Target: the addiction module antidote protein, HigA family, from Verrucomicrobiales (possibly one domain of it): MNSKSTAIPRDPLKIPKPVSNPAAAVIRDTLEHQGISQVAAAKAMNISTAQLSDIIRQRKGVSAAIAIRFQFCFGVPADFLVRLQAQHDFQKALHAKGPDIRLEVTSLVAEA

Starting nanobody, numbered sequentially along the chain: EVQLVESGGGLVQAGGSLRLSCVASGISIGDRYLAWYRQPPGNERDWVATIYRRMTFYADSVKGRFTVSRDNAKNTLYLQMNSLEPEDTATYYCWDITNNIWGQGTLVTVSS

Structure prediction before any mutation:
Amino acid sequence: MNSKSTAIPRDPLKIPKPVSNPAAAVIRDTLEHQGISQVAAAKAMNISTAQLSDIIRQRKGVSAAIAIRFQFCFGVPADFLVRLQAQHDFQKALHAKGPDIRLEVTSLVAEA
Amino acid sequence: EVQLVESGGGLVQAGGSLRLSCVASGISIGDRYLAWYRQPPGNERDWVATIYRRMTFYADSVKGRFTVSRDNAKNTLYLQMNSLEPEDTATYYCWDITNNIWGQGTLVTVSS
Repeated sequence: MNSKSTAIPRDPLKIPKPVSNPAAAVIRDTLEHQGISQVAAAKAMNISTAQLSDIIRQRKGVSAAIAIRFQFCFGVPADFLVRLQAQHDFQKALHAKGPDIRLEVTSLVAEA
Repeated sequence: EVQLVESGGGLVQAGGSLRLSCVASGISIGDRYLAWYRQPPGNERDWVATIYRRMTFYADSVKGRFTVSRDNAKNTLYLQMNSLEPEDTATYYCWDITNNIWGQGTLVTVSS
């Protein structure tokens, strides 16, 4: 569980790669495996091509509604996508905000 | 009672290979959404690979080099890592996505 501080990178080679969203990767790779263009997929899902492109490029997350549309069109379970997206959001938030939040809150779990 | 225990980590030279194992107890891994994540030193925990039934998905940084698989009879999830690079150095975790249970991790160190 525990966070690691990344406030001060010490090695230029440790500049992080862009965070990879597994829900977006599943969508992209499913379309590639099935040979379906983003235009055709967006039409099948009844969403704009721009919406689908934003999801695949990780500009937007995968909402439950999008996951449901994708399941109906391509057979990938929607709850699988939702759980992947949730873990991605959690890890990003933990890394970006966790240290500050830790300093701002008071634990009420144990008195010892 | 549900536990996931990773093993197979160690020190390996760049270009080498390792196979990680994640043995589950208290649950059957069949029909579950399962994943490998890794946490490089000083960085966030990053997605590596995901498996559900026959569907496998990989982060772009490992695609073509890593293979996720499972053996339901041994209740074990595997990660075969080939062509290892120093940037693959991390603690590797398995994740039962369905039940939100993580293993304790196994350290992989890739030297140049």

All structures and binding outcomes here come from predictions, not measurements.

## Design 1: positions 97 and 98

With I97->V and T98->F in CDR3, the nanobody is predicted to bind much more weakly. Both original residues hydrogen-bond through the backbone to target R83, and I97 also rests against it. The variant cannot be placed reliably, so neither mutation can be singled out. The starting sequence remains the working design.

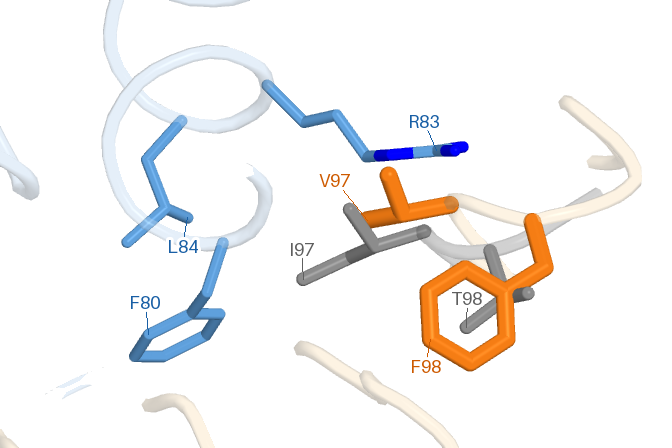
I97->V and T98->F laid onto the earlier pose near target F80, R83 and L84, with old side chains gray, new ones orange and target residues blue. In every panel, a dashed line is a polar contact in that particular model; the text counts only contacts that most of the models share.

## Design 2: position 98

T98->D alone greatly reduces predicted binding. Aspartate might seem a natural partner for target R83, but no dependable pose emerges to show what replaces the threonine's backbone hydrogen bond. The mutation is dropped.

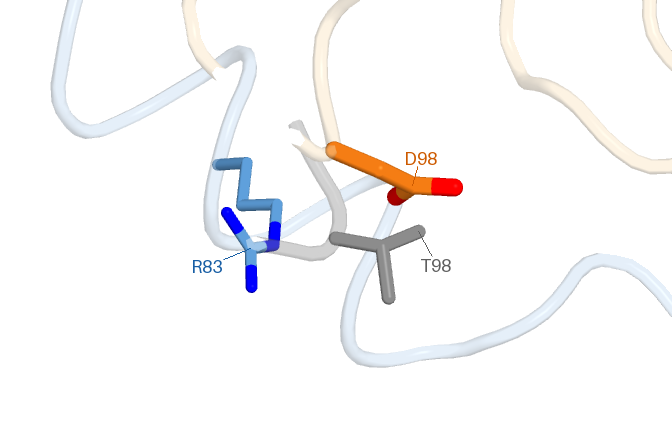
T98->D beside target R83.

## Design 3: position 97

Predicted binding falls sharply with I97->Y, which is also discarded. The pose is uncertain, but a large ring with a polar tip may fit poorly where isoleucine lies against target R83.

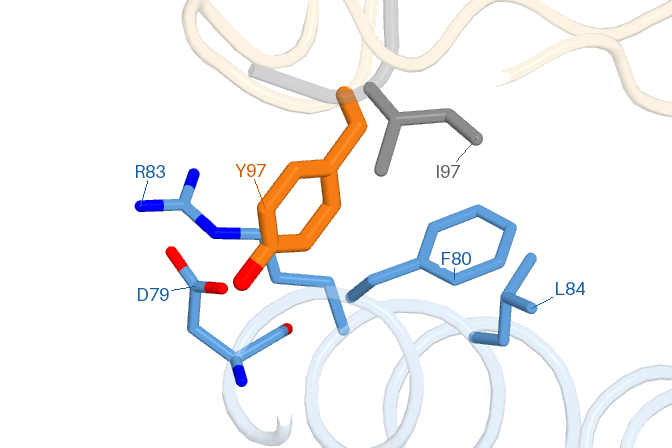
I97->Y laid onto the earlier pose, with target D79, F80, R83 and L84.

## Design 4: position 55

The CDR2 mutation M55->R is predicted to make the nanobody bind more tightly. Methionine has no lasting contact with the target, whereas arginine hydrogen-bonds to target T30 and lies against H33. Its long, polar side chain probably extends the interface along this helix. This becomes the working design.

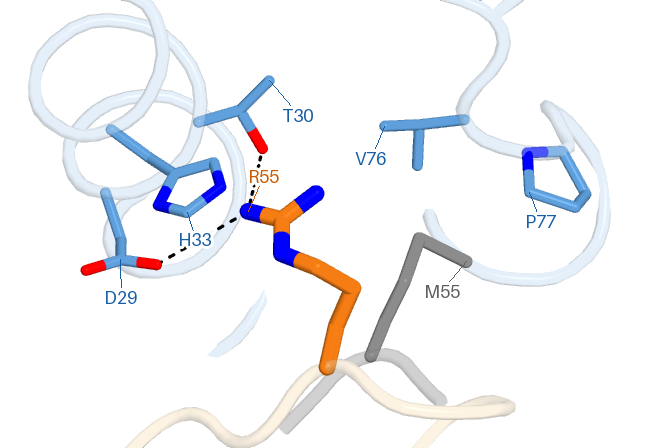
M55->R with target D29, T30, H33, V76 and P77.

## Design 5: position 57

F57->M, also in CDR2, gives a design predicted to bind far more weakly. The phenylalanine sits against target V26 and D29, and a flexible methionine may be a poor substitute for its flat ring, though the new pose is too uncertain to tell. F57 stays.

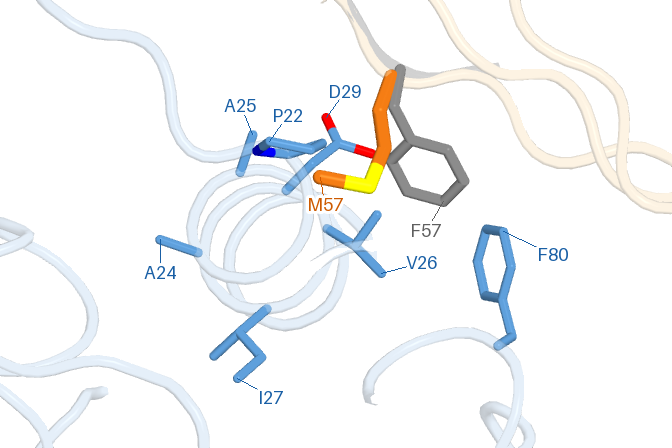
F57->M laid onto the earlier pose, with target residues including A25, V26, D29 and F80.

## Design 6: positions 52 and 58

Combining Y52->R and Y58->N in CDR2 strongly reduces predicted binding. Y52 lies against target P77 and F80, while Y58 only grazes A25. Losing the ring on that nonpolar patch is a plausible cause, but the pose is unreliable and the mutations are not separated. Neither is kept.

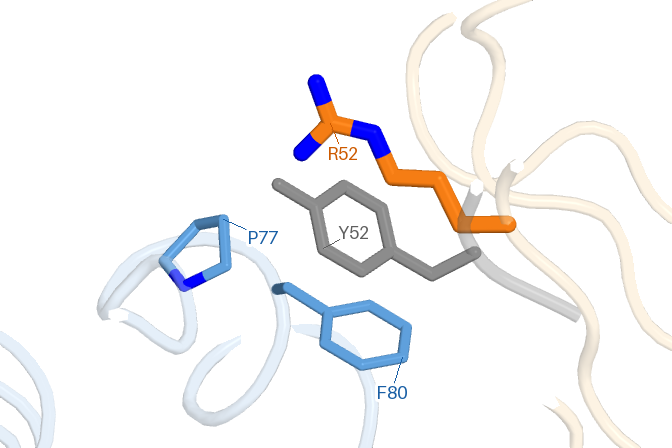
Y52->R laid onto the earlier pose near target P77 and F80.

## Design 7: positions 50, 57 and 59

A design carrying T50->S, F57->Y and A59->P in CDR2 is predicted to bind much more weakly. Serine keeps threonine's contact with target F80, and proline, like alanine, just brushes S20. Y57 still meets target V26 but exchanges D29 for F80. These modest changes do not explain so large a loss, and all three mutations are dropped.

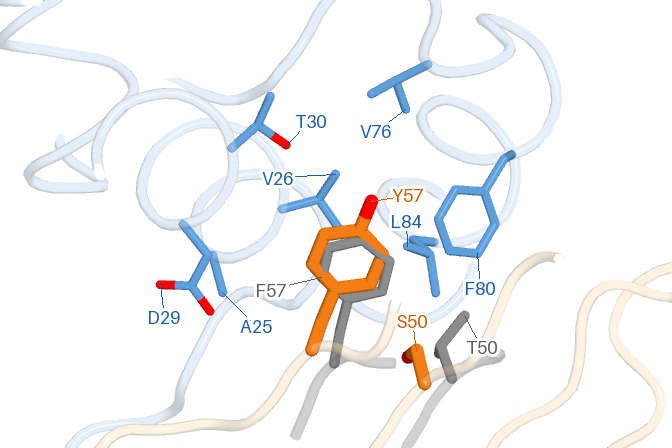
F57->Y and T50->S with target residues including V26, D29, F80 and L84.

## Design 8: positions 32, 33 and 100

With R32->S and Y33->R in CDR1 and N100->D in CDR3, predicted binding is improved. R33 keeps the tyrosine's contacts with target P77 and F80 and replaces its hydrogen bond to D79 with a salt bridge. Position 32 has no steady contact before or after, D100 lightly touches target Q87, and binder I97 now also reaches F80.

The new charge pair is a likely contributor, though it is not tested alone. All three mutations join the working design.

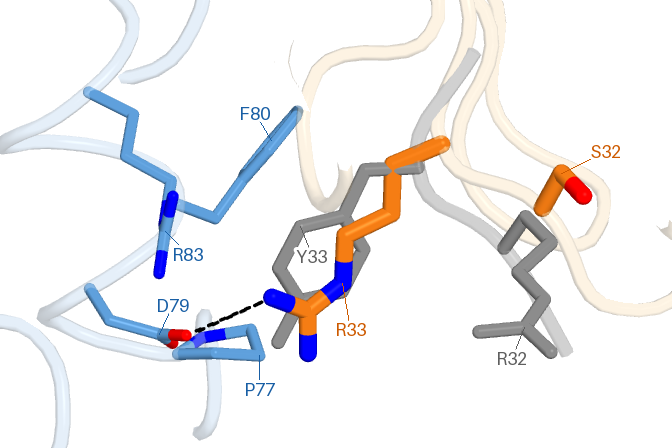
Y33->R and R32->S with target P77, D79, F80 and R83.

## Design 9: positions 52 and 97

Y52->F together with I97->F leaves predicted binding greatly reduced. F52 meets target P77 and F80 as tyrosine does, and F97 adds L84 to isoleucine's contacts with F80 and R83. However, binder R33 loses P77, and binder T98 loses its backbone hydrogen bond to R83. The bulkier residue at 97 may displace its neighbors, although the missing hydroxyl at 52 could also matter. The working design is unchanged.

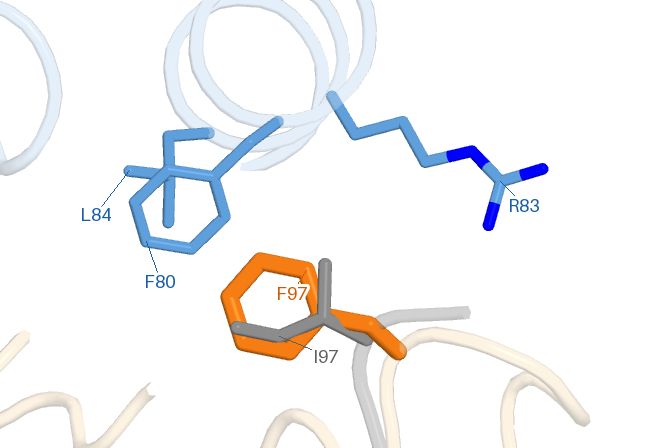
I97->F with target F80, R83 and L84.

## Design 10: positions 59 and 98

The nanobody with A59->R and T98->A is predicted to bind more tightly. A59 only skims target V19, while arginine settles against S20 in the same loop. A98 retains the backbone hydrogen bond to target R83, so that bond does not need the threonine side chain. The longer reach at 59 may help, but credit belongs to the pair, and both are carried forward.

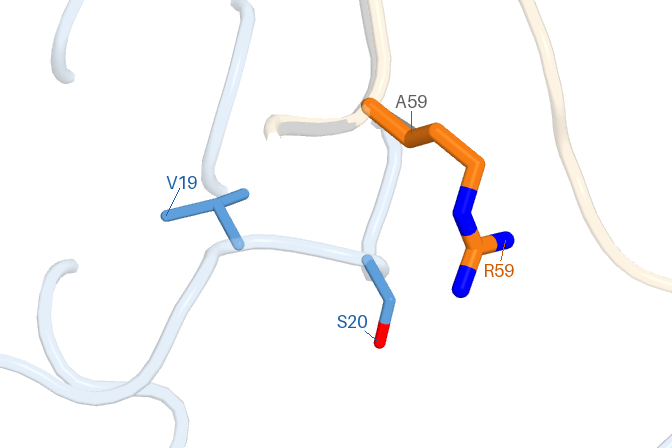
A59->R beside target V19 and S20.

## Design 11: position 59

R59->F reduces predicted binding. Phenylalanine touches target V19 as well as S20, but binder framework residue E44 loses its contact with target K92. The local contacts do not account for the decline; a flexible, polar side chain may simply suit this loop better. R59 is retained.

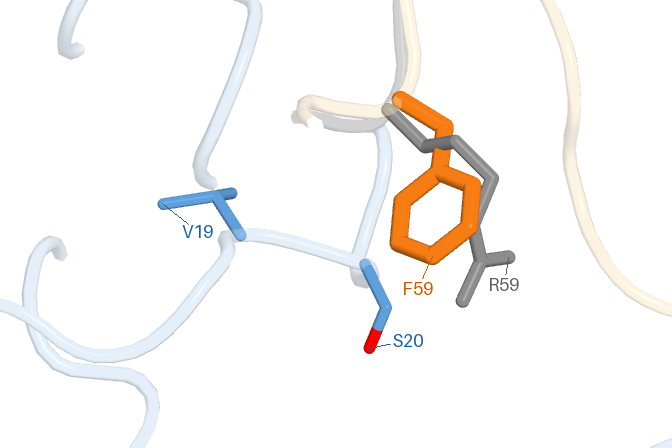
R59->F beside target V19 and S20.

## Design 12: positions 55, 97 and 98

With R55->Y, I97->L and A98->D, predicted binding is essentially unchanged. Y55 gives up arginine's contact with target H33, while L97 keeps F80 and R83 and adds L84. D98 preserves the backbone hydrogen bond to target R83 and forms a salt bridge with it, but sits near the like-charged D79. Binder R33 comes close to the positive R83 and loses P77, and binder E44 loses K92.

Gains and losses may cancel. Aspartate at 98 is tolerated in this combination, unlike in design 2, so its effect seems to depend on context. The working design stays as it is.

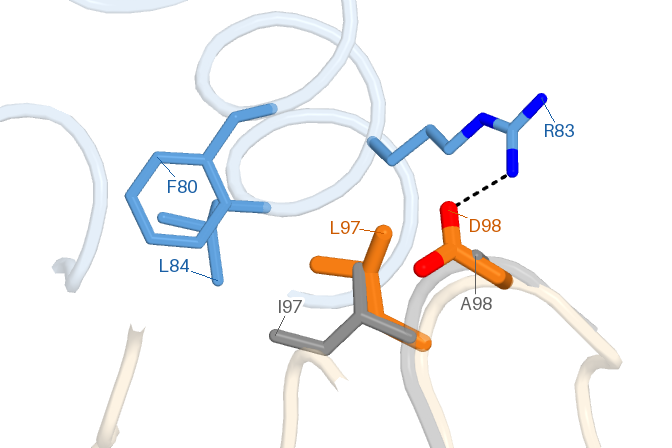
I97->L and A98->D with target F80, R83 and L84.

## Design 13: position 57

The F57->I variant is predicted to bind more weakly. Isoleucine keeps target D29 but touches A25 instead of V26. D29 trades its salt bridge with binder K63 for one with R55, binder T50 reaches target L84, and binder R45 gains a backbone hydrogen bond to Q91. These additions apparently do not make up for the phenylalanine, which stays.

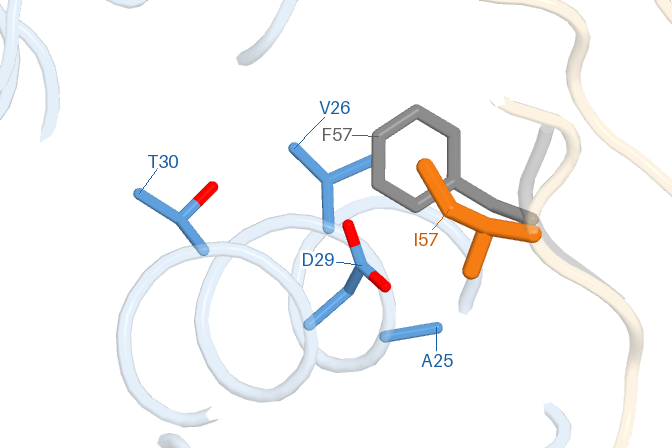
F57->I with target A25, V26, D29 and T30.

## Design 14: positions 33 and 59

R33->Y and R59->A restore two starting residues, and predicted binding is reduced. Y33 still lies against target P77 and F80 but has no salt bridge to D79, and A59 hardly reaches S20. Binder D60 loses its contact with target P18 and its backbone hydrogen bond with V19. Binder E44 loses K92, although E44 and R45 gain hydrogen bonds to target H95 and Q91, respectively. The result supports the two arginines as a pair, and both remain.

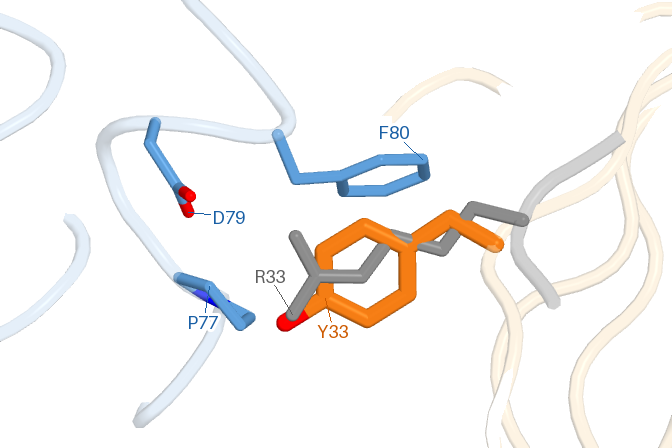
R33->Y with target P77, D79 and F80.

## Design 15: positions 97 and 100

Predicted binding drops steeply with I97->T and D100->G. Threonine offers less nonpolar surface where isoleucine meets target F80 and R83, and glycine may loosen CDR3 where aspartate brushes Q87. Without a trustworthy pose these remain guesses, and neither mutation is adopted.

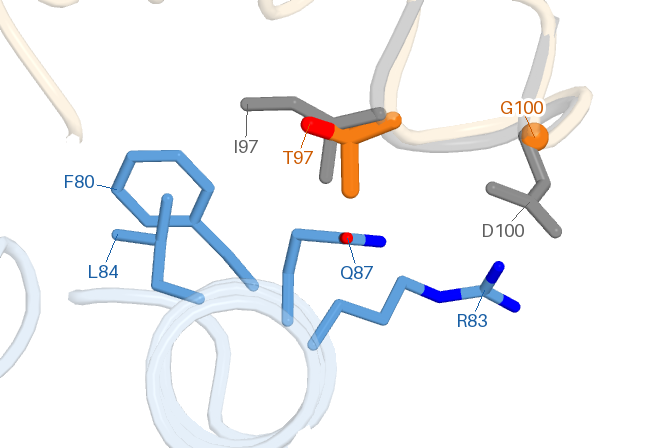
I97->T and D100->G laid onto the earlier pose, with target F80, R83, L84 and Q87.

## Design 16: positions 95 and 97

The CDR3 pair W95->I and I97->E is predicted to bind far more weakly. I95 lacks tryptophan's contact with target Q87, and E97 makes a backbone hydrogen bond to R83 but no longer nestles against F80 and R83.

The pose shifts: binder R33 leaves target F80 and nears the like-charged R83, Y37 leaves Q87, and E44 moves from K92 to F90, while R45 gains a backbone hydrogen bond to Q87. Removing both nonpolar side chains probably unseats the nanobody from this helix. The pair is dropped.

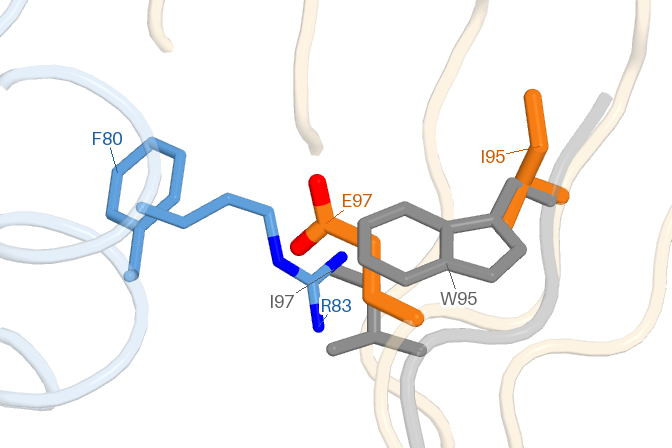
I97->E and W95->I with target F80 and R83, the old binder laid onto the new pose.

## What the predictions favor

The best overall is design 10, which carries R32->S, Y33->R, M55->R, A59->R, T98->A and N100->D. It has a confidently modelled interface and is predicted to bind much more tightly than the starting nanobody.

Final sequence: EVQLVESGGGLVQAGGSLRLSCVASGISIGDSRLAWYRQPPGNERDWVATIYRRRTFYRDSVKGRFTVSRDNAKNTLYLQMNSLEPEDTATYYCWDIANDIWGQGTLVTVSS

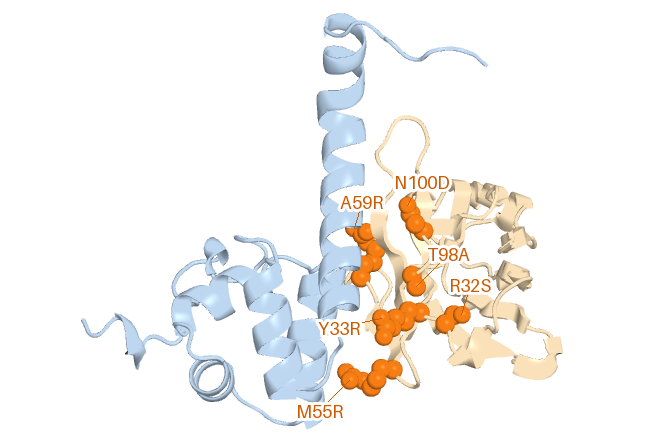
The whole final complex, with the target pale blue, the binder pale orange and side chains that differ from the start as orange spheres.

At the center, the predictions favor covering target P77, F80 and R83 with binder T50, Y52, I97 and the stem of R33, whose charged tip pairs with D79. Position 97 appears to want a medium-sized aliphatic residue: isoleucine, or perhaps leucine. Position 98 bonds to R83 through its backbone, and alanine suffices. At 57, against target V26 and D29, phenylalanine fares best among the residues tried.

Around this core, arginine is favored at 55 beside target H33 and at 59 beside S20. Binder Y37, W95 and W102 surround target Q87, and W47 covers S20 to P22 and A25. Framework residues E44, D60 and K63 pair with target K92, R28 and D29, respectively, though none is varied here.

The predictions argue against tyrosine at 97, phenylalanine at 59, and methionine or isoleucine at 57. Other aromatic, smaller or polar residues at 97, and replacements for Y52 or W95, fare poorly in combinations that leave their individual roles uncertain. Aspartate at 98 is risky, and extra contacts alone are no guarantee of tighter predicted binding.